The target was bacterial thioredoxin: MANLTVVNESNYTQEVIESSEPVLVKFWAPWCGPCKMLDPVVETIAEERGDSLKVVALNVDEAPELAAKNGVRGLPTIALFKDGEKVEALAGVQSKGKFDAMLARHA

The starting antibody Fv, numbered sequentially along each chain, was: VH: QVQLQESGAGLVKPSETLSLTCGVAGGSIKNDSLSWIRQPPGKGLEWIGEIYGNGHTNYNPSLKSRVTISVDTSKSQFSLKLSSVTAADTAVYYCARGRNPYYPENYFGYWGQGTLVTVSS VL: DIQMTQSPSILSASVGDRVTITCRASQSIGDGLAWYQQKPGKAPTLVIYDASNLQSGVPSRFSGTESGTEFTLTISSLQPDDFATYYCQQSSLFSATFGQGTKLEIK

Structure prediction before any mutation:
Amino acid sequence: MANLTVVNESNYTQEVIESSEPVLVKFWAPWCGPCKMLDPVVETIAEERGDSLKVVALNVDEAPELAAKNGVRGLPTIALFKDGEKVEALAGVQSKGKFDAMLARHA
Amino acid sequence: QVQLQESGAGLVKPSETLSLTCGVAGGSIKNDSLSWIRQPPGKGLEWIGEIYGNGHTNYNPSLKSRVTISVDTSKSQFSLKLSSVTAADTAVYYCARGRNPYYPENYFGYWGQGTLVTVSS
Amino acid sequence: DIQMTQSPSILSASVGDRVTITCRASQSIGDGLAWYQQKPGKAPTLVIYDASNLQSGVPSRFSGTESGTEFTLTISSLQPDDFATYYCQQSSLFSATFGQGTKLEIK
């Protein structure tokens, strides 16, 4: 697993809402089998985008109210935030091409 | 083709434990979320709880103290135990799963046919 | 806990009618709602998921809409096969909650 910033109730505002760059939030849980399938894709995106995109992980067991407030009803869910607002989300295991297209739509 | 089938005793005495098993055919349940749902005769549906292939469970808070759900992925089976039953637990019991085993969520796309369990002395 | 309140409890209608069934959530749930159809002696079947998405194999006369915390199932031209009981169901990561049901019966 890449060294993604871990987001929870204590740092969500700073890391996601107040971020000056777009933020890709991976909603996951240790008990979510399909969540692991996304790890290589998310790591590749993080490496390619560098400082232009913040990529973070939120464990829903540790922040259930944040997951609920963001409409997360299944895992994995990957949400893109810009200027403190969730602008799009992709549900389930998705190809890198789908993430690249989402990022392009909100460039 | 996904198929679910409930099995177990149809008659349980008050204060004893209701025990049911659901067999799941048509694919692995390792990545799945599997639920038990019940319906008293002439009444609505009540979600009892769910289990993931790794054994993680979520239970309806109103039933949590009496419910145990377990899974055996090697047999493609999961089970329900409901302790200390009363006549109020008489219901048709369904097992169910979501639409997509690789995106577990609580929309029940596949259901067993249901089995009536009567709690009576 | 989220409560789902359906109305009406019983709806009488004729073949060819346009009918609507309403479900109200006690708090915001986004589009996290499903509709099920159940005929006597049978298991429920999924009709609508994510408030407005038609499950595969369901006739196009069925549709779902949302407005705030209110969700509506519409059958645009009622057919004999549509007389059944309908349930809404709220979905979350940790639970599911059904409405009490609406029996749709022939007038």

All structures and binding effects described here were computed, not measured.

## Variant 1

In simulations of the complex, the variant with heavy-chain Y107I and light-chain D31G and S92N bound about as favorably as the starting design, which was kept. Glycine gave up the salt bridge from light-chain D31 to target R73, while the other two positions had only grazed that arginine. Elsewhere, heavy-chain N31 gained contact with target G33, and heavy-chain Y102 formed a backbone hydrogen bond with target V93, which may have offset the loss.

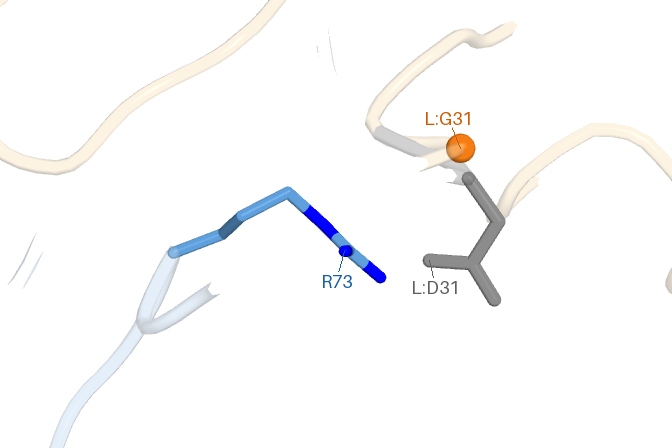
Light-chain D31G is shown near target R73, with the old side chain in gray, the new residue in orange and the target in blue. In every panel, a dashed line is a polar contact in that particular model; the text goes by what most predictions agree on, which may be fewer bonds.

## Variant 2

With heavy-chain Y103M and light-chain D31Q and G32E, predicted binding was far worse. Heavy-chain Y103 had lain against target G74, L75, A91 and G92, and light-chain D31 had paired with target R73. The variant could not be placed reliably, so its contacts are unknown. Losing a broad aromatic ring while rearranging the charges beside the arginine is a plausible cause, but no single mutation can be blamed.

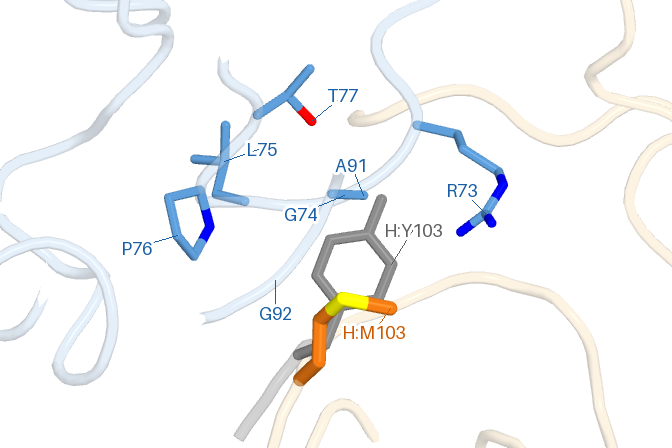
Heavy-chain Y103M is shown with target G74, L75, A91 and G92.

## Variant 3

According to the prediction, the heavy-chain H56F and E105Q variant bound far worse than the best design so far. Phenylalanine still rested against target W31, as histidine had. Glutamine stayed at the edge of target R73 but lacked glutamate's negative charge. Light-chain D50 also lost its salt bridge to that arginine, and light-chain F94 lost contact with target P64, so the damage may have been partly indirect.

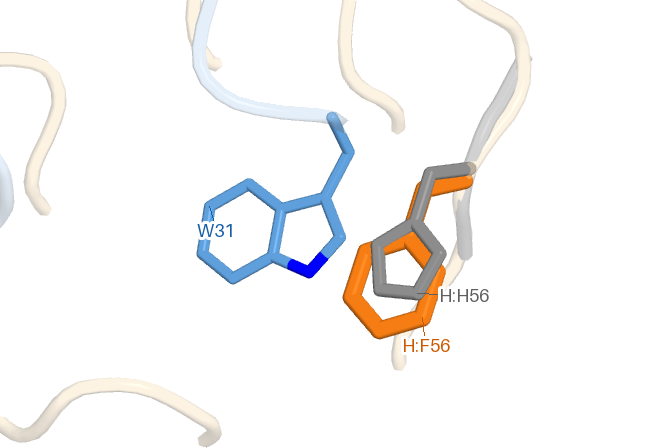
Heavy-chain H56F is shown beside target W31.

## Variant 4

The binder was altered by light-chain S91H, and its predicted grip on the target loosened. The small serine in CDR-L3 had only brushed target R73, whereas histidine pressed against it. More contact need not be better: a ring here may crowd an arginine that is already paired with light-chain D31 and D50.

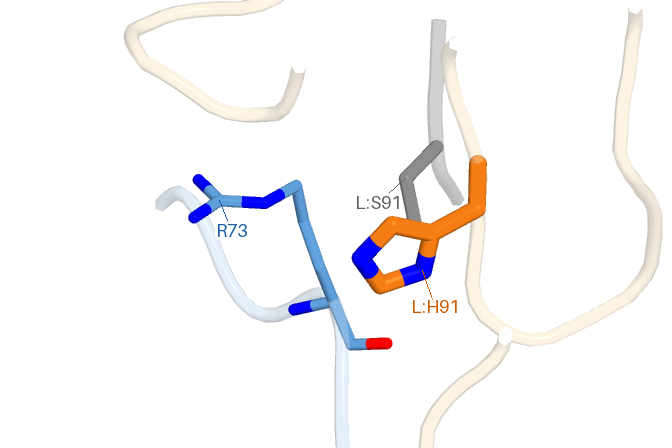
Light-chain S91H is shown beside target R73.

## Variant 5

In the simulated complex, the heavy-chain N54Y variant bound about as favorably as the best design so far and was not kept. Asparagine had sat against target W31, which the larger tyrosine hardly reached. Gains in CDR-H3 may have compensated, as heavy-chain Y102 met target P34 and heavy-chain P104 made a backbone contact with target L75.

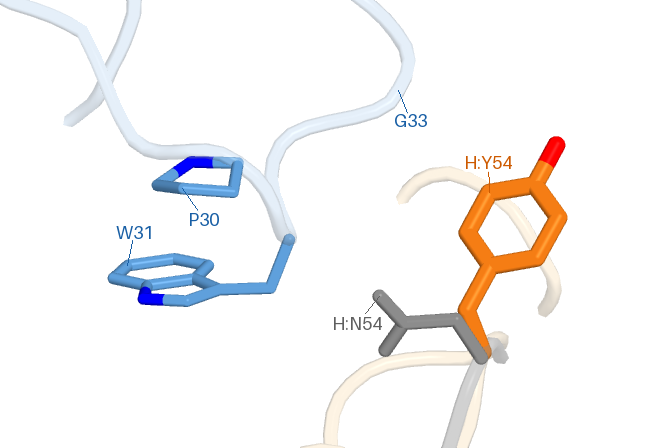
Heavy-chain N54Y is shown with target P30, W31 and G33.

## Variant 6

Under heavy-chain P101E and light-chain L93V and F94L, computed binding was worse. The smaller light-chain residues kept their target partners, and the valine added a backbone hydrogen bond to target V72, while the glutamate found no lasting partner. However, the binder shifted, and heavy-chain N31, N54 and Y102 lost their contacts with target P34, W31 and M37, respectively. Those losses may have outweighed the contacts gained in the new position.

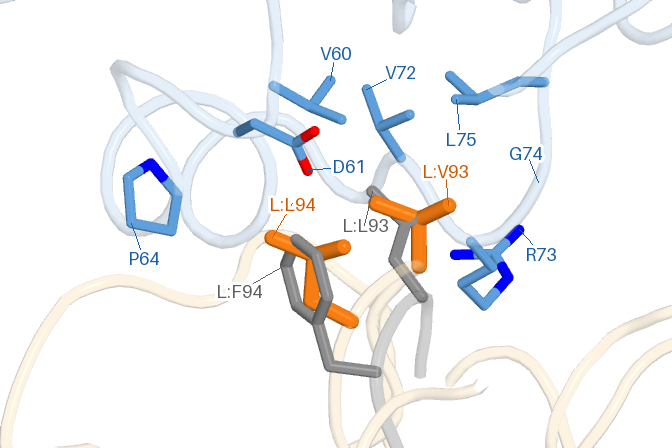
Light-chain L93V and F94L are shown with target V60, P64 and V72 through L75.

## Variant 7

The heavy-chain H56Y variant was predicted to bind worse than the best design so far. Tyrosine preserved the contact with target W31 and added a hydrogen bond to target D61, so the contacts do not explain the decline. In general, a new hydrogen bond need not repay the cost of stripping water from its partners.

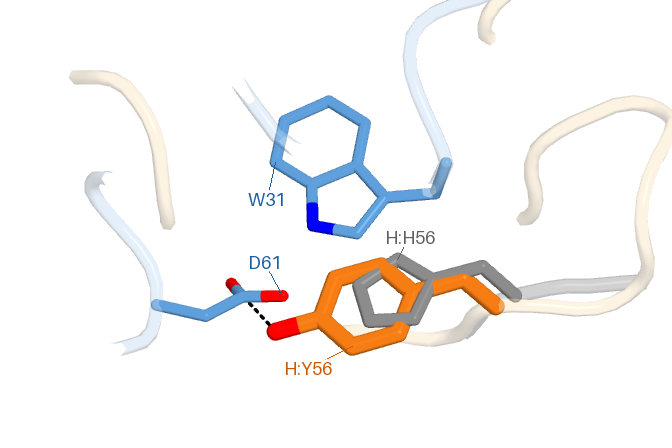
Heavy-chain H56Y is shown with target W31 and D61.

## Variant 8

Light-chain I29Q left the binder's modelled grip about as it was, and the mutation was not kept. This CDR-L1 position traded a faint contact with target R73 for equally faint ones with target A68 and K69. Light-chain D31 lost its salt bridge to the arginine, but the backbone of light-chain G30 formed a hydrogen bond to it, perhaps making an even exchange.

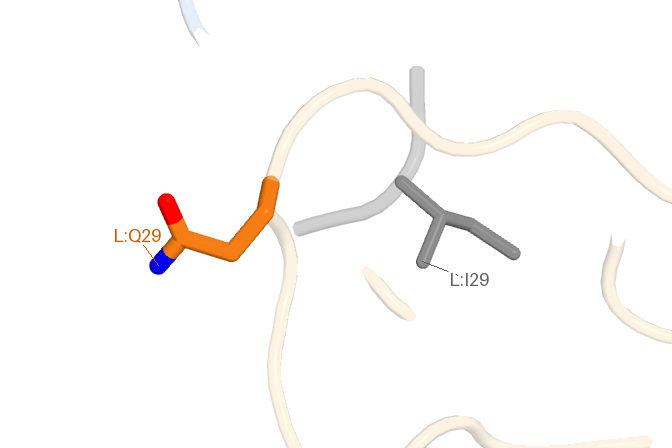
Light-chain I29Q is shown with the old binder laid onto the new pose and no target residue close enough to draw.

## Variant 9

In simulations, the variant with heavy-chain H56F and E105Y and light-chain D31Y bound far less favorably than the best design so far, and no trustworthy arrangement of the complex emerged. Two acidic residues near target R73, one of them in a salt bridge, had become bulky and neutral, which probably suited the arginine poorly. The histidine against target W31 was also gone, so the causes cannot be separated.

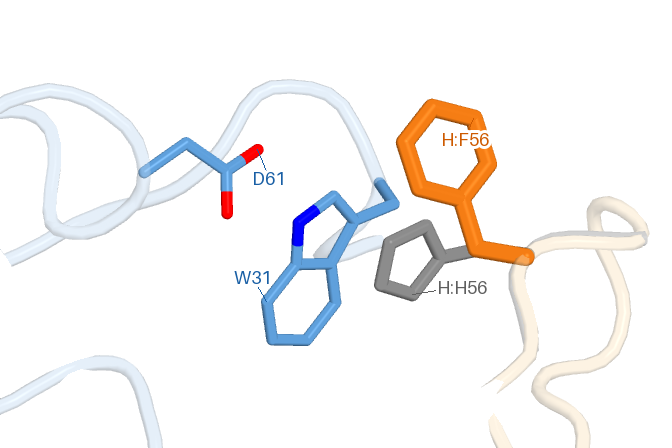
Heavy-chain H56F is shown near target W31 and D61, with the variant laid onto the earlier design's pose.

## Variant 10

With heavy-chain Y102L and light-chain D31N and L93D, expected binding was far worse, and the binder's position was uncertain. Light-chain L93 had nestled among target V60 and V72 through L75, a largely nonpolar site where burying an aspartate is likely to be costly. The variant also removed the tyrosine ring against target M37 and a charge paired with target R73, either of which could have contributed.

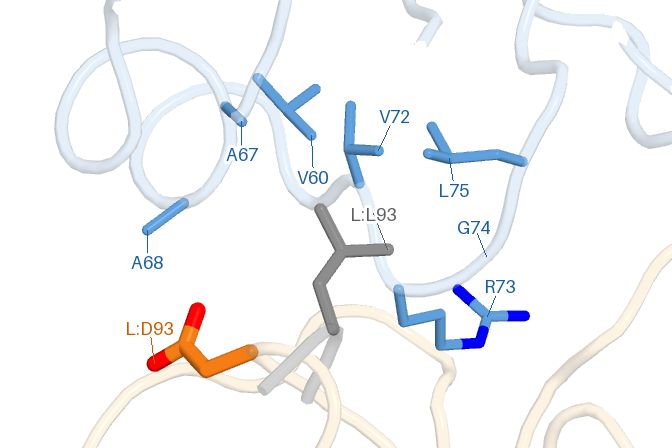
Light-chain L93D is shown with target V60, A67, A68 and V72 through L75.

## Variant 11

According to the prediction, the variant with heavy-chain Y52L and Y102F and light-chain F94I bound far worse than the best design so far. The two tyrosines had contacted target W31 and M37, respectively, and the phenylalanine had covered target V60 and P64. Without a dependable model of the new complex, one can only infer that the lost rings, the lost hydroxyls or both mattered.

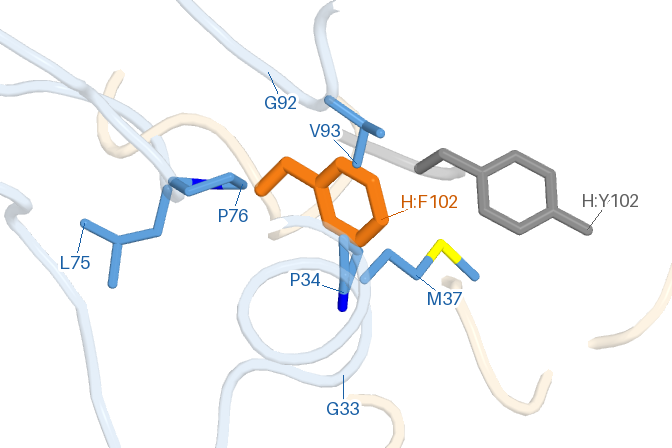
Heavy-chain Y102F is shown near target P34, M37 and V93, with the variant laid onto the earlier design's pose.

## Variant 12

The binder was altered by light-chain L93V alone, which loosened its predicted grip. Valine still lay along target V72 through L75 and now touched target W31, but it no longer reached target V60. Leucine's extra length probably fills this site better. Valine had also been part of unfavorable variant 6, although there it did reach target V60.

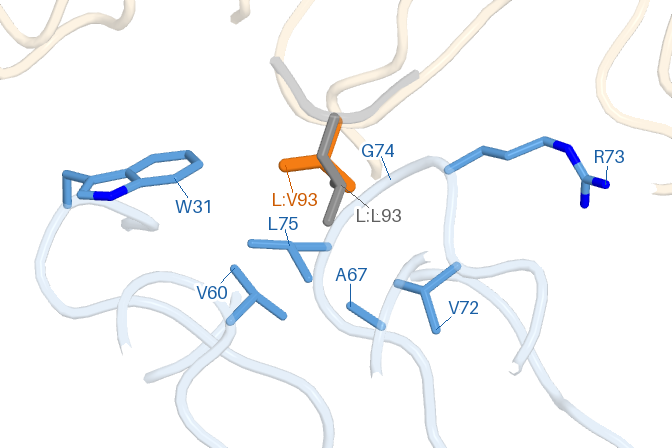
Light-chain L93V is shown with target W31, V60 and V72 through L75.

## Variant 13

In the modelled complex, the light-chain F94V variant bound less favorably than the best design so far, which was still the starting design. Phenylalanine had spanned target V60 and P64, whereas valine made no stable contact. Being hydrophobic was apparently not enough without the reach of a larger side chain.

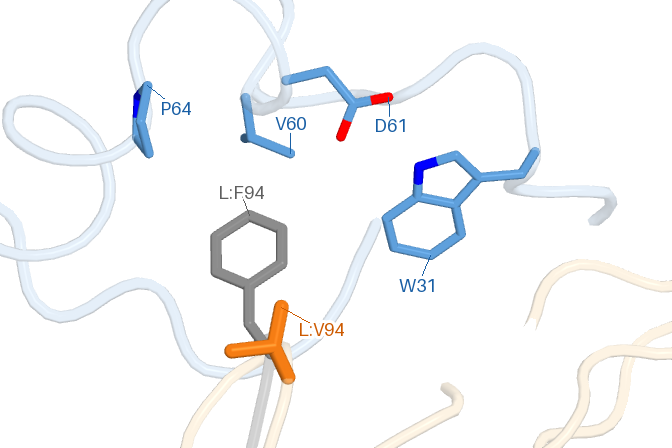
Light-chain F94V is shown with target W31, V60, D61 and P64.

## Variant 14

Under heavy-chain Y52W and P104I, predicted binding was better, and this variant became the best design so far. Tryptophan leaned on target W31 just as tyrosine had. Isoleucine kept proline's contact with target P34, added target C32 and formed a backbone hydrogen bond with target L75. Unlike proline, isoleucine has a backbone NH to donate, which may help CDR-H3 pair with this target loop. Nearby, heavy-chain Y102 gained a backbone hydrogen bond with target V93, though that bond had also appeared in unimproved variants. This comparison alone could not assign credit to either mutation.

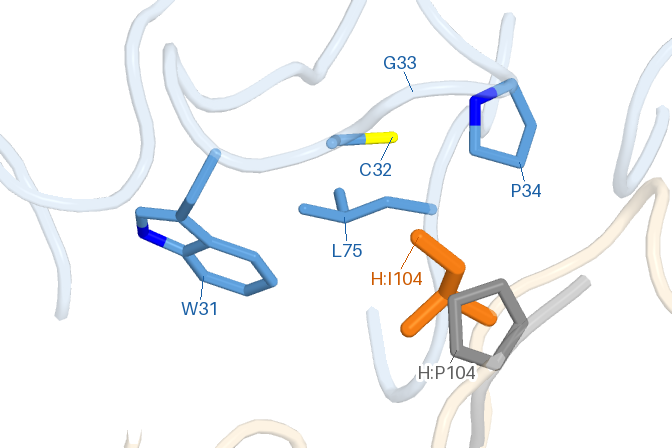
Heavy-chain P104I is shown with target W31 through P34 and L75.

## Variant 15

The variant adding heavy-chain N100D and light-chain S92T and F94Y was predicted to bind better than the best design so far, and all three mutations were carried forward. Light-chain F94 had rested on target P64, whereas tyrosine formed hydrogen bonds with target D61 and the backbone of target V60. Heavy-chain position 100 still made no lasting contact, and light-chain position 92 still only skimmed target R73. The new tyrosine hydroxyl is therefore the most visible explanation, but it was not tested alone.

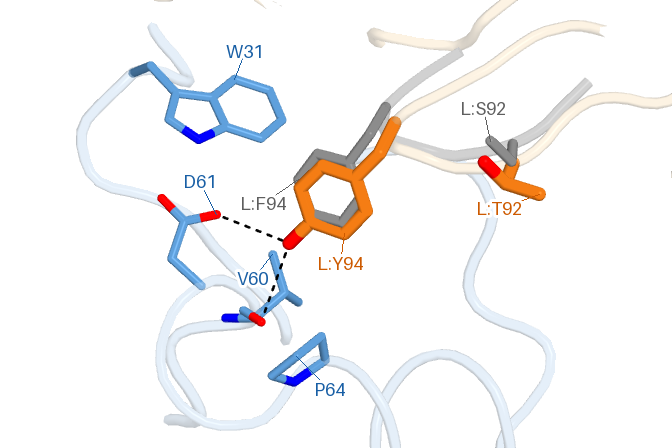
Light-chain F94Y and S92T are shown with target W31, V60, D61 and P64.

## Variant 16

Heavy-chain N54T kept the binder's computed grip about the same and was not adopted. Threonine retained the contact with target W31 and added a hydrogen bond to its backbone. Among other small changes, target C32 gained contact with heavy-chain W52 but lost it with heavy-chain I104. Together with variant 5, this suggests that heavy-chain position 54 is tolerant.

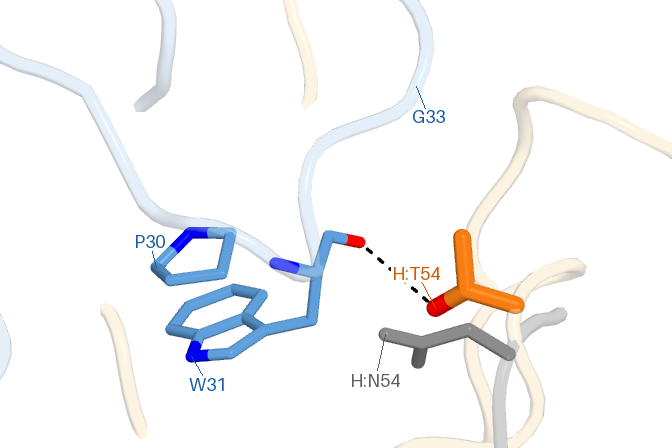
Heavy-chain N54T is shown with target P30, W31 and G33.

## Variant 17

In simulations, light-chain S91H, now on the improved background, made binding less favorable than in the best design so far. Histidine again turned a glancing contact with target R73 into a close one. The same result in two backgrounds strengthens the inference that a small residue suits this spot.

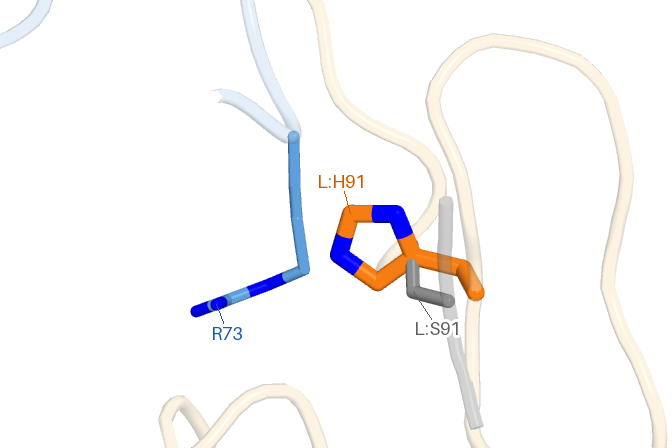
Light-chain S91H is shown next to target R73.

## Variant 18

Under heavy-chain W52Y, which restored the original tyrosine, predicted binding was better, and the mutation was kept. Both rings lay against target W31, so the contacts do not explain the preference. The result suggests that heavy-chain P104I drove the gain in variant 14, although the background had changed since then. A mutation accepted as part of a group is worth retesting alone.

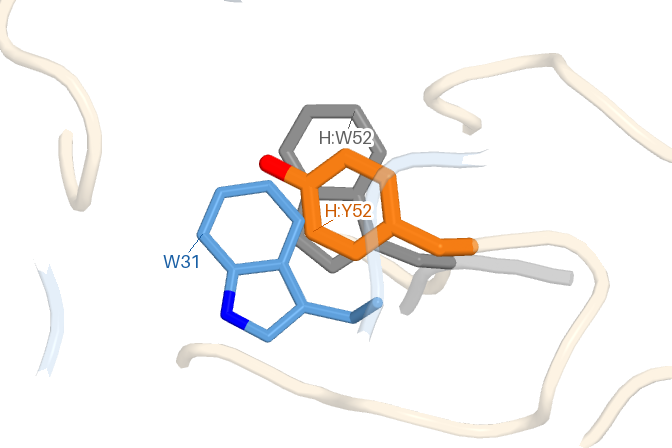
Heavy-chain W52Y is shown beside target W31.

## The final design

Variant 18 was the best design overall: VH: QVQLQESGAGLVKPSETLSLTCGVAGGSIKNDSLSWIRQPPGKGLEWIGEIYGNGHTNYNPSLKSRVTISVDTSKSQFSLKLSSVTAADTAVYYCARGRDPYYIENYFGYWGQGTLVTVSS VL: DIQMTQSPSILSASVGDRVTITCRASQSIGDGLAWYQQKPGKAPTLVIYDASNLQSGVPSRFSGTESGTEFTLTISSLQPDDFATYYCQQSTLYSATFGQGTKLEIK

It differed from the start by heavy-chain N100D and P104I and light-chain S92T and F94Y. It was predicted to bind far better than the starting design, and its interface was modelled with confidence.

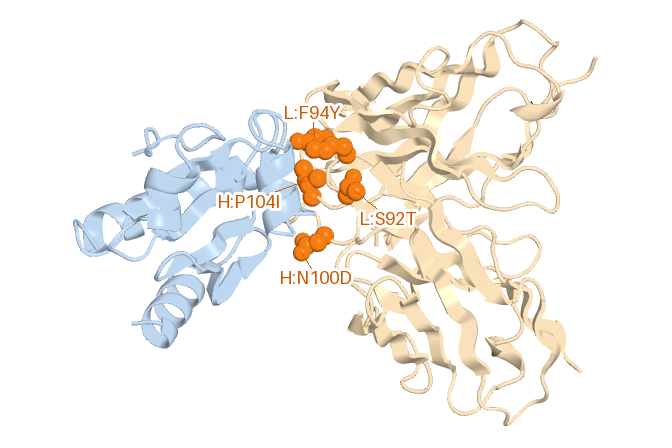
The final complex is shown with the target in pale blue, the binder in pale orange and the side chains that differ from the start as orange spheres.

## What the predictions favor

In CDR-H3, the predictions favor a hydrophobic residue with a free backbone NH at heavy-chain position 104, where isoleucine met target C32 and P34 and bonded to the backbone of target L75. Heavy-chain Y102 and Y103 covered the neighboring target surface, including M37, G74 and A91 through V93, although neither was mutated alone. Around target W31, tyrosine is favored over tryptophan at heavy-chain position 52 and histidine over tyrosine at 56, while 54 tolerates change.

On the light chain, the predictions favor leucine at 93 for the nonpolar site near target V60 and L75, and a long aromatic side chain at 94, probably best a tyrosine that can bond to target D61. Target R73 appears best served by acidic partners at light-chain 31 and 50 and a small residue at light-chain 91, though the salt bridge from position 31 was sometimes dispensable.

The changes to avoid are shortening light-chain 93 or 94 and crowding target R73 from light-chain 91. On the weaker evidence of combined mutations, the predictions also disfavor placing a charge at light-chain 93, removing several acids around the arginine, or stripping aromatic rings from the interface.